Redesigning a minibinder against a PaaI family thioesterase

The binder covered a patch of beta strands and adjoining loops on a PaaI family thioesterase from Actinomycetes, a surface rich in acidic side chains with a few nonpolar ones among them. All structures and changes in binding described here were computed, and none was measured.

Target sequence: MSETQPFADHLGITVDDTTVRVTTTERHANVSGTVHGGLIATLVDMAMGRTVRAQLDDDASAATLQLSLTYLNAAEPGDTLIATAEIGKRGKAVVLLSAEVVTEDGRDIAEAVGTFTITSAG

Starting binder, 89 residues: MIKKVVELPKIDEELLRRRKANLEEDFEDAGVDVSVSIGEKDGKNVLIFEAETDDEDFEPEVEVVDSKDPAKVVRVLSRAKKALIRRLR

The binder's first helix lay against the target loop from E104 to D108, and its second crossed the strands bearing the target's I82, T84, E100 and V102. Each round made one or two replacements in the working design, the best binder so far, and was compared with it.

The first round tried K82R, at a second-helix lysine that formed a salt bridge with the target's E100. Predicted affinity decreased. The variant had no reliable pose, so why it suffered despite keeping the charge is unclear.

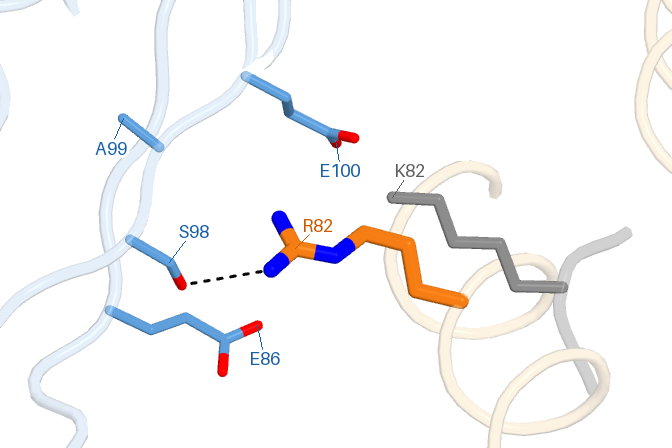
K82R beside the target's E86, S98 and E100, with the old side chain gray, the new one orange and target residues blue. Only one of the repeated predictions is pictured each time, with dashes for its possible hydrogen bonds; the discussion ignores those that don't recur across predictions.

Round two made R19Y in the first helix, where arginine hydrogen-bonded to the backbone of the target's E104 and lay against D105. Predicted affinity increased, and this became the working design. Tyrosine kept both contacts and also covered the target's G106, probably because a flat ring can settle close to a residue with no side chain. Elsewhere, the binder's R75 and K82 reached the target's A85 backbone and E111, respectively.

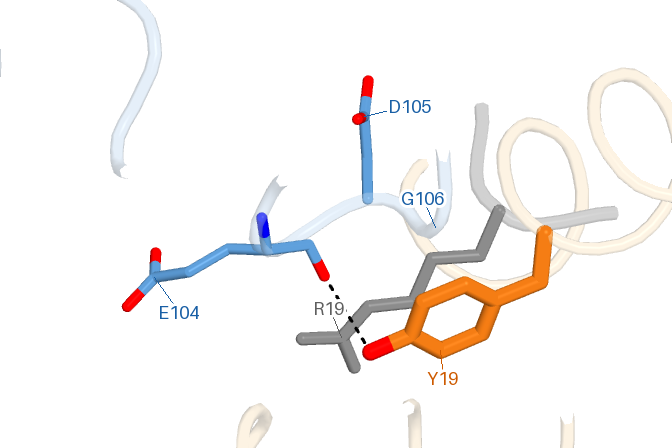
R19Y with the target's E104, D105 and G106.

Next came R18F and Y19F, removing an arginine that rested on the target's D105 and the hydroxyl of the new tyrosine. The pair scored far below the working design, with no dependable pose. Losing a charge or a hydrogen-bond donor beside this acidic loop could each have mattered.

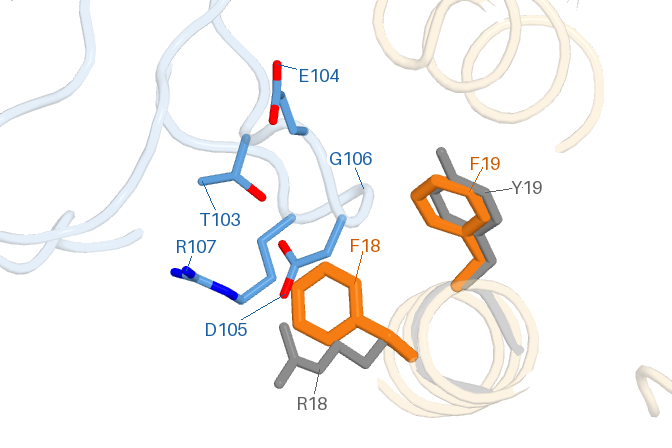
R18F and Y19F laid onto the earlier design's pose, beside target residues T103 to R107.

Round four combined R75A and S78V in the second helix. The arginine had touched the target's T84, A85 backbone and E86, while the serine hydrogen-bonded to E100. Predicted affinity fell. Valine packed against the target's E100 and V102, but alanine only grazed T19 and T84, and the binder's K82 lost its salt bridges. The lost polar contacts may have outweighed the new packing.

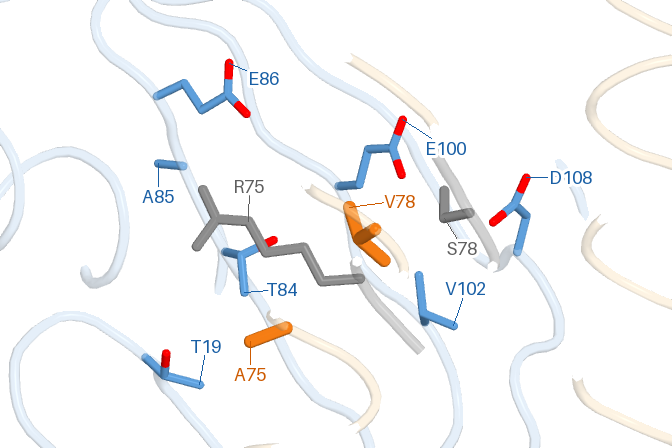
R75A and S78V among the target's T84, E86, E100 and V102.

R75L and K81R followed, changing the same arginine and a lysine paired with the target's D108. This variant scored below the working design. R81 preserved the salt bridge, whereas L75 kept only the packing on the target's T84, which suggests that bulk could not substitute for arginine's charged tip.

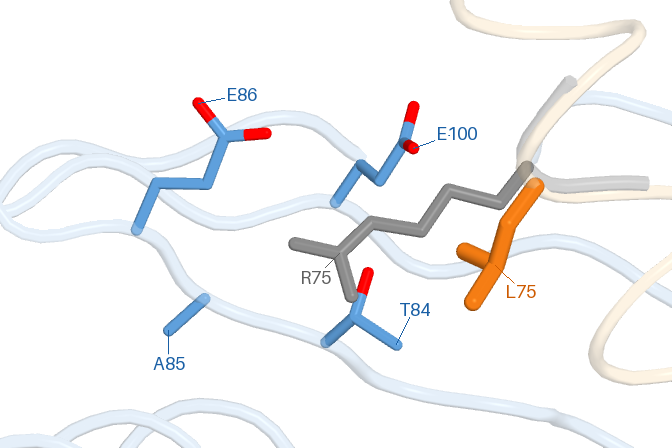
R75L near the target's T84, A85 and E86.

Round six paired Y19D, at the tyrosine on the target's loop, with D26E, at an aspartate close to the like-charged target D108. Predicted affinity decreased sharply, and the binder could not be placed with confidence. Adding a carboxylate and lengthening another beside an acidic loop plausibly caused repulsion.

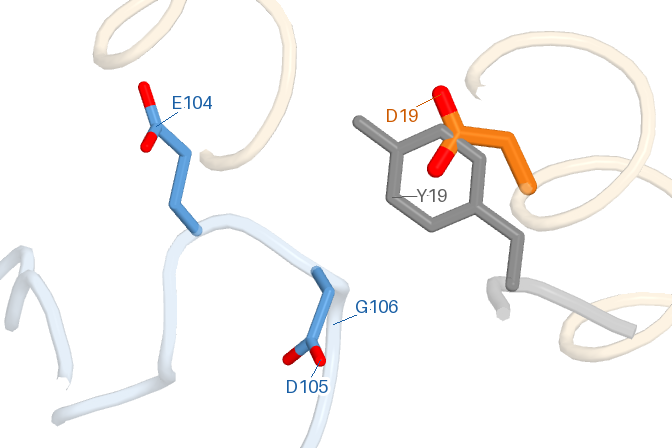
Y19D with the target's E104, D105 and G106.

In round seven, Y19T again exchanged that tyrosine, and S78R replaced the serine bonded to the target's E100. The result scored below the working design. R78 formed salt bridges with the target's E100 and D108 and touched V102, but threonine scarcely reached E104 and D105. The new ion pairs apparently did not compensate for the weaker hold on the loop.

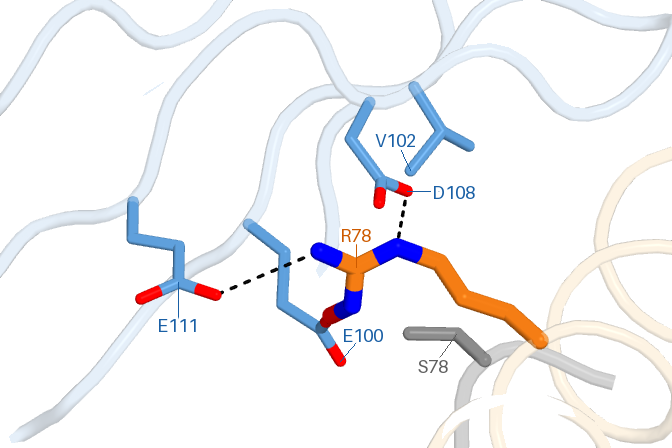
R78, introduced by S78R, among the target's E100, V102 and D108.

Round eight introduced R18G and A71G, at side chains resting on the target's D105 and I82, respectively. A large drop in predicted affinity followed, leaving no trustworthy pose. Glycine removes packing and tends to loosen helices, and either effect could have contributed.

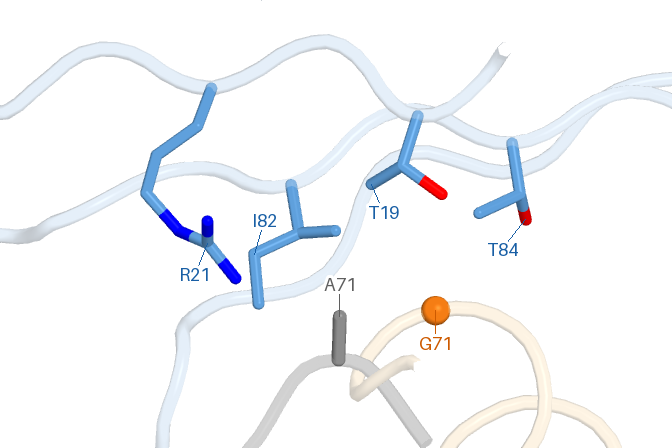
A71G near the target's T19, R21 and I82.

D69E and K81V came next. The aspartate, in the loop before the second helix, paired with the target's R21 and lay near D16, while the lysine paired with D108. The variant scored far below the working design. With no convincing pose, the cause was uncertain, though valine could not have kept the lysine's salt bridge.

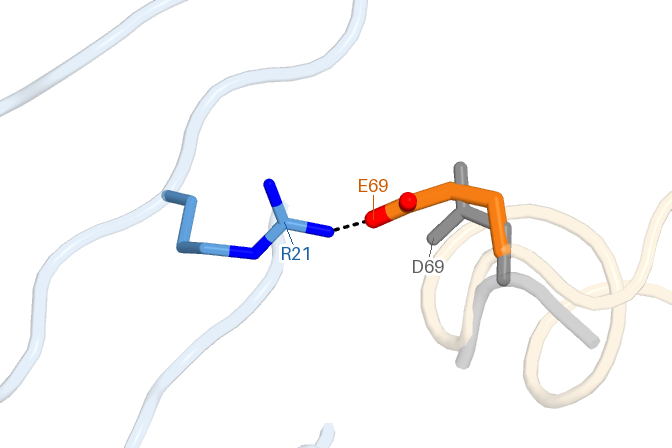
D69E beside the target's R21.

Round ten tested Y19L and R75Q, at the tyrosine on the target's E104 to G106 and the arginine spanning its T84 to E86. Predicted affinity went down. Leucine retained only the target's D105 and glutamine only T84, so the loss of polar contacts at both sites was the likely cost.

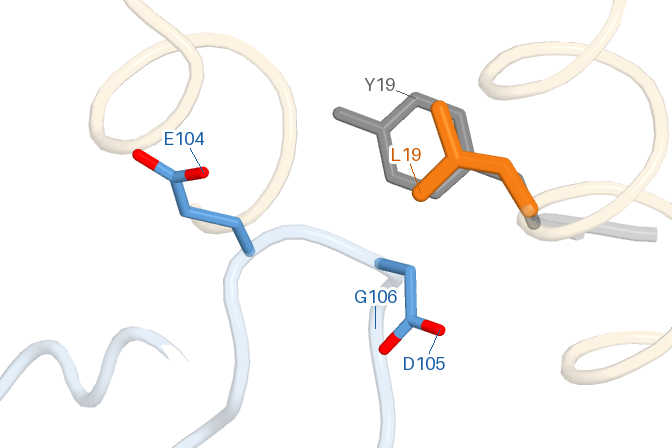
Y19L with the target's E104, D105 and G106.

Round eleven made L23F and D26A in the first helix. The leucine had no consistent target contact, and the aspartate sat near the target's D108. The pair scored above the working design and was carried forward. F23 merely brushed the target's G106, and A26 hardly met D108. Relief of charge repulsion seems the simplest explanation, although the replacements were not tested separately.

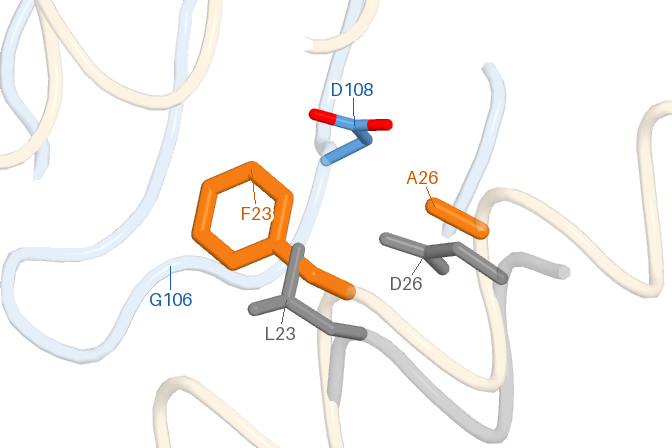
D26A and L23F near the target's D108 and G106.

A71L and S78V were then combined. The alanine touched the target's I82, and the serine by now only skimmed E100 and V102. Predicted affinity increased, and both replacements entered the working design. Leucine packed against the target's D16, T19, R21 and I82, and valine against E100 and V102. The binder's R75 gained a salt bridge and a backbone hydrogen bond with the target's D16. Both larger side chains probably filled spare room at the interface.

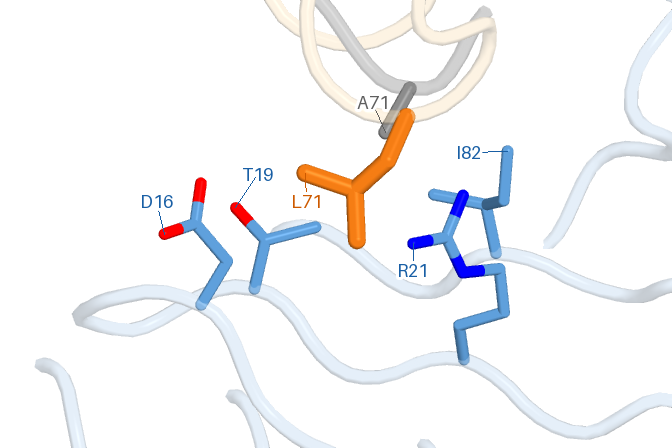
A71L among the target's D16, T19, R21 and I82.

Round thirteen tried A26N alone, at the alanine just touching the target's D108. It scored far below the working design. The binder shifted, with N26 hydrogen-bonding to the target's S68, while L71 lost the target's I82 and R75 lost D16. One new bond apparently could not repay those losses.

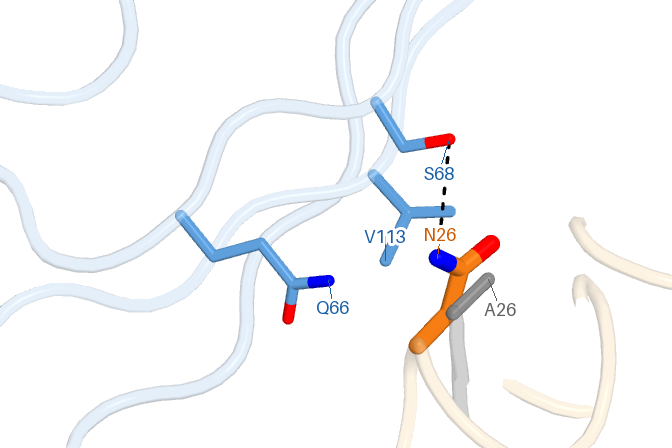
A26N near the target's Q66, S68 and V113, with the old binder laid onto the new pose.

In round fourteen, L71F enlarged the leucine lying among the target's D16, T19, R21 and I82. Predicted affinity decreased greatly. The ring kept those neighbors and added the target's V15 and V20, but the binder's R75 lost its backbone bond to D16 and its packing on T19. Phenylalanine may have crowded the site, despite touching more of it.

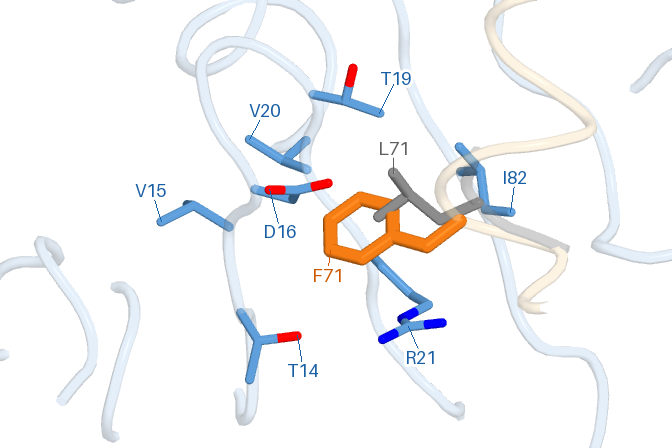
L71F with the target's V15, D16, T19, V20, R21 and I82.

R18Y and D69W next replaced residues that formed salt bridges with the target's D105 and R21, respectively. This design scored far below the working one and had no credible pose. Neither aromatic residue could supply the missing charge, a possible reason for the decline.

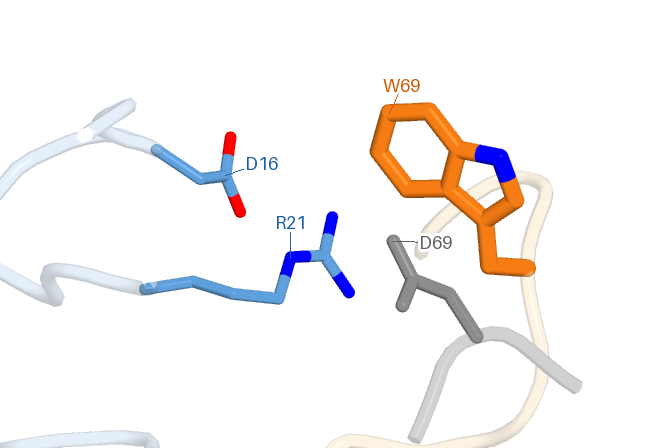
D69W laid onto the earlier design's pose, near the target's D16 and R21.

Round sixteen joined L15K, at a first-helix leucine against the target's D105, with L71A, at the leucine between its D16 and I82. Predicted affinity declined. Lysine found no stable partner, alanine made only glancing contacts, and the binder's R75 lost the target's D16 and T19. Both leucines had probably supplied useful packing.

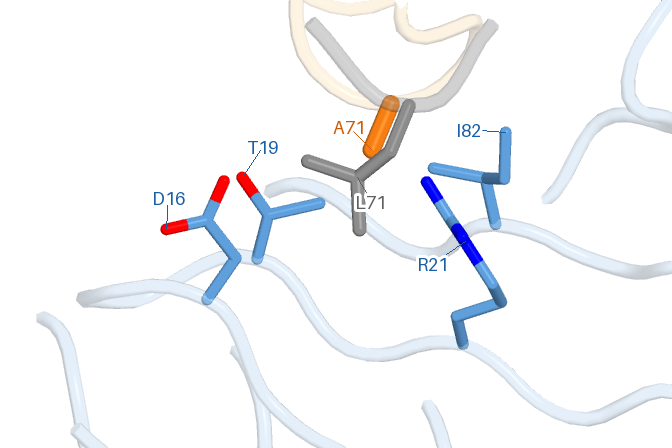
L71A with the target's D16, T19, R21 and I82.

Round seventeen changed that same leucine beside the target's I82 with L71K. The variant scored far below the working design. Lysine lost the target's I82 and brought a positive charge close to R21, while the binder's D69 and R75 lost their salt bridges to R21 and D16. Repulsion and poorer nonpolar packing likely acted together.

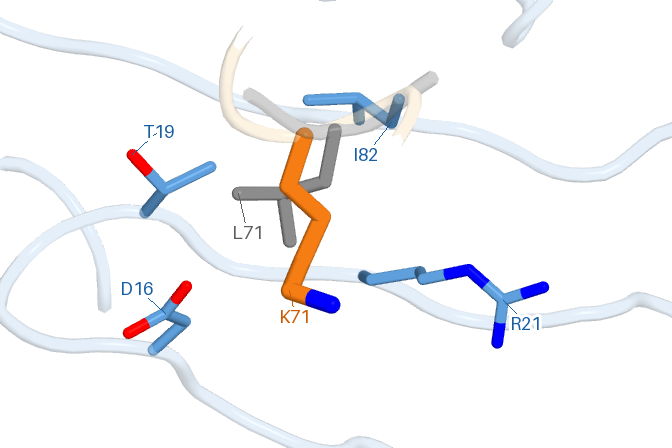
L71K among the target's D16, T19, R21 and I82.

Round eighteen combined Y19Q, at the tyrosine on the target's loop, with V74L, at a valine against its I82, V102 and E104. Predicted affinity dropped steeply, and no reliable pose emerged. Losing the ring or overfilling the valine's site could have been responsible.

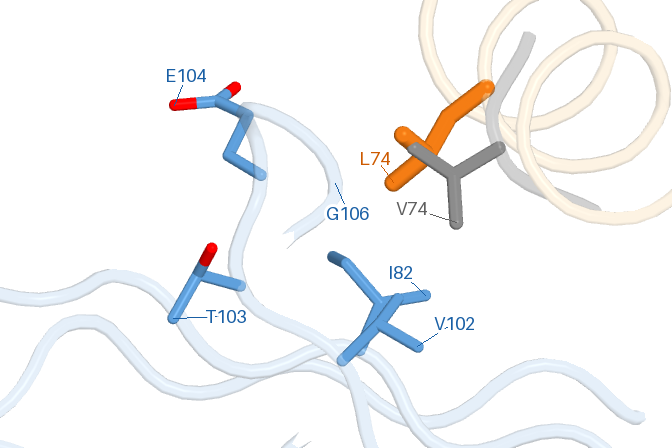
V74L near the target's I82, V102 and E104.

The best design was the one from round twelve, carrying R19Y, L23F, D26A, A71L and S78V. It had a confidently predicted interface and scored far above the starting binder.

Final binder: MIKKVVELPKIDEELLRRYKANFEEAFEDAGVDVSVSIGEKDGKNVLIFEAETDDEDFEPEVEVVDSKDPLKVVRVLVRAKKALIRRLR

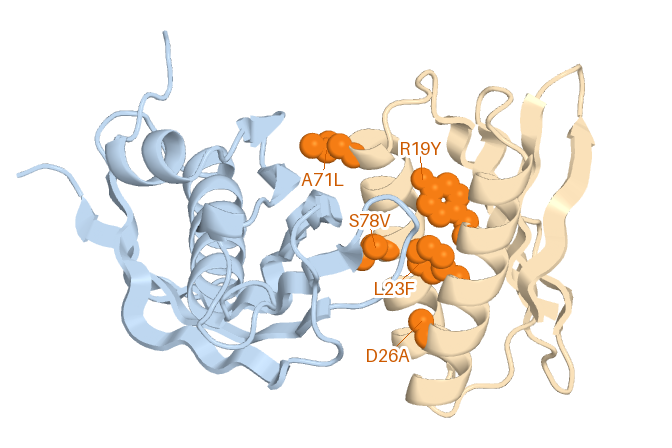
The final complex, with the target pale blue, the binder pale orange and side chains that differ from the start as orange spheres.

Against this target, the predictions favored a well-fitted nonpolar center bordered by complementary charges. In the binder's second helix, that meant leucine at 71, between the target's D16, T19, R21 and I82, and valines at 74 and 78 over its V102. Around them, the binder's D69 paired with the target's R21, R75 with D16, K81 with E100 and D108, and both K82 and R86 with E86. In the first helix, the predictions favored tyrosine at 19, bonding to the target's E104 backbone and covering G106, supported by the binder's L15, R18 and N22 around D105, with a small uncharged residue at 26 and F23 at the edge.

The predictions disfavored phenylalanine or lysine at binder position 71, asparagine at 26 and arginine at 82. Less certainly, because those replacements came in pairs, they also argued against acidic side chains facing the target's loop and against giving up the binder's R18, Y19, D69 or R75.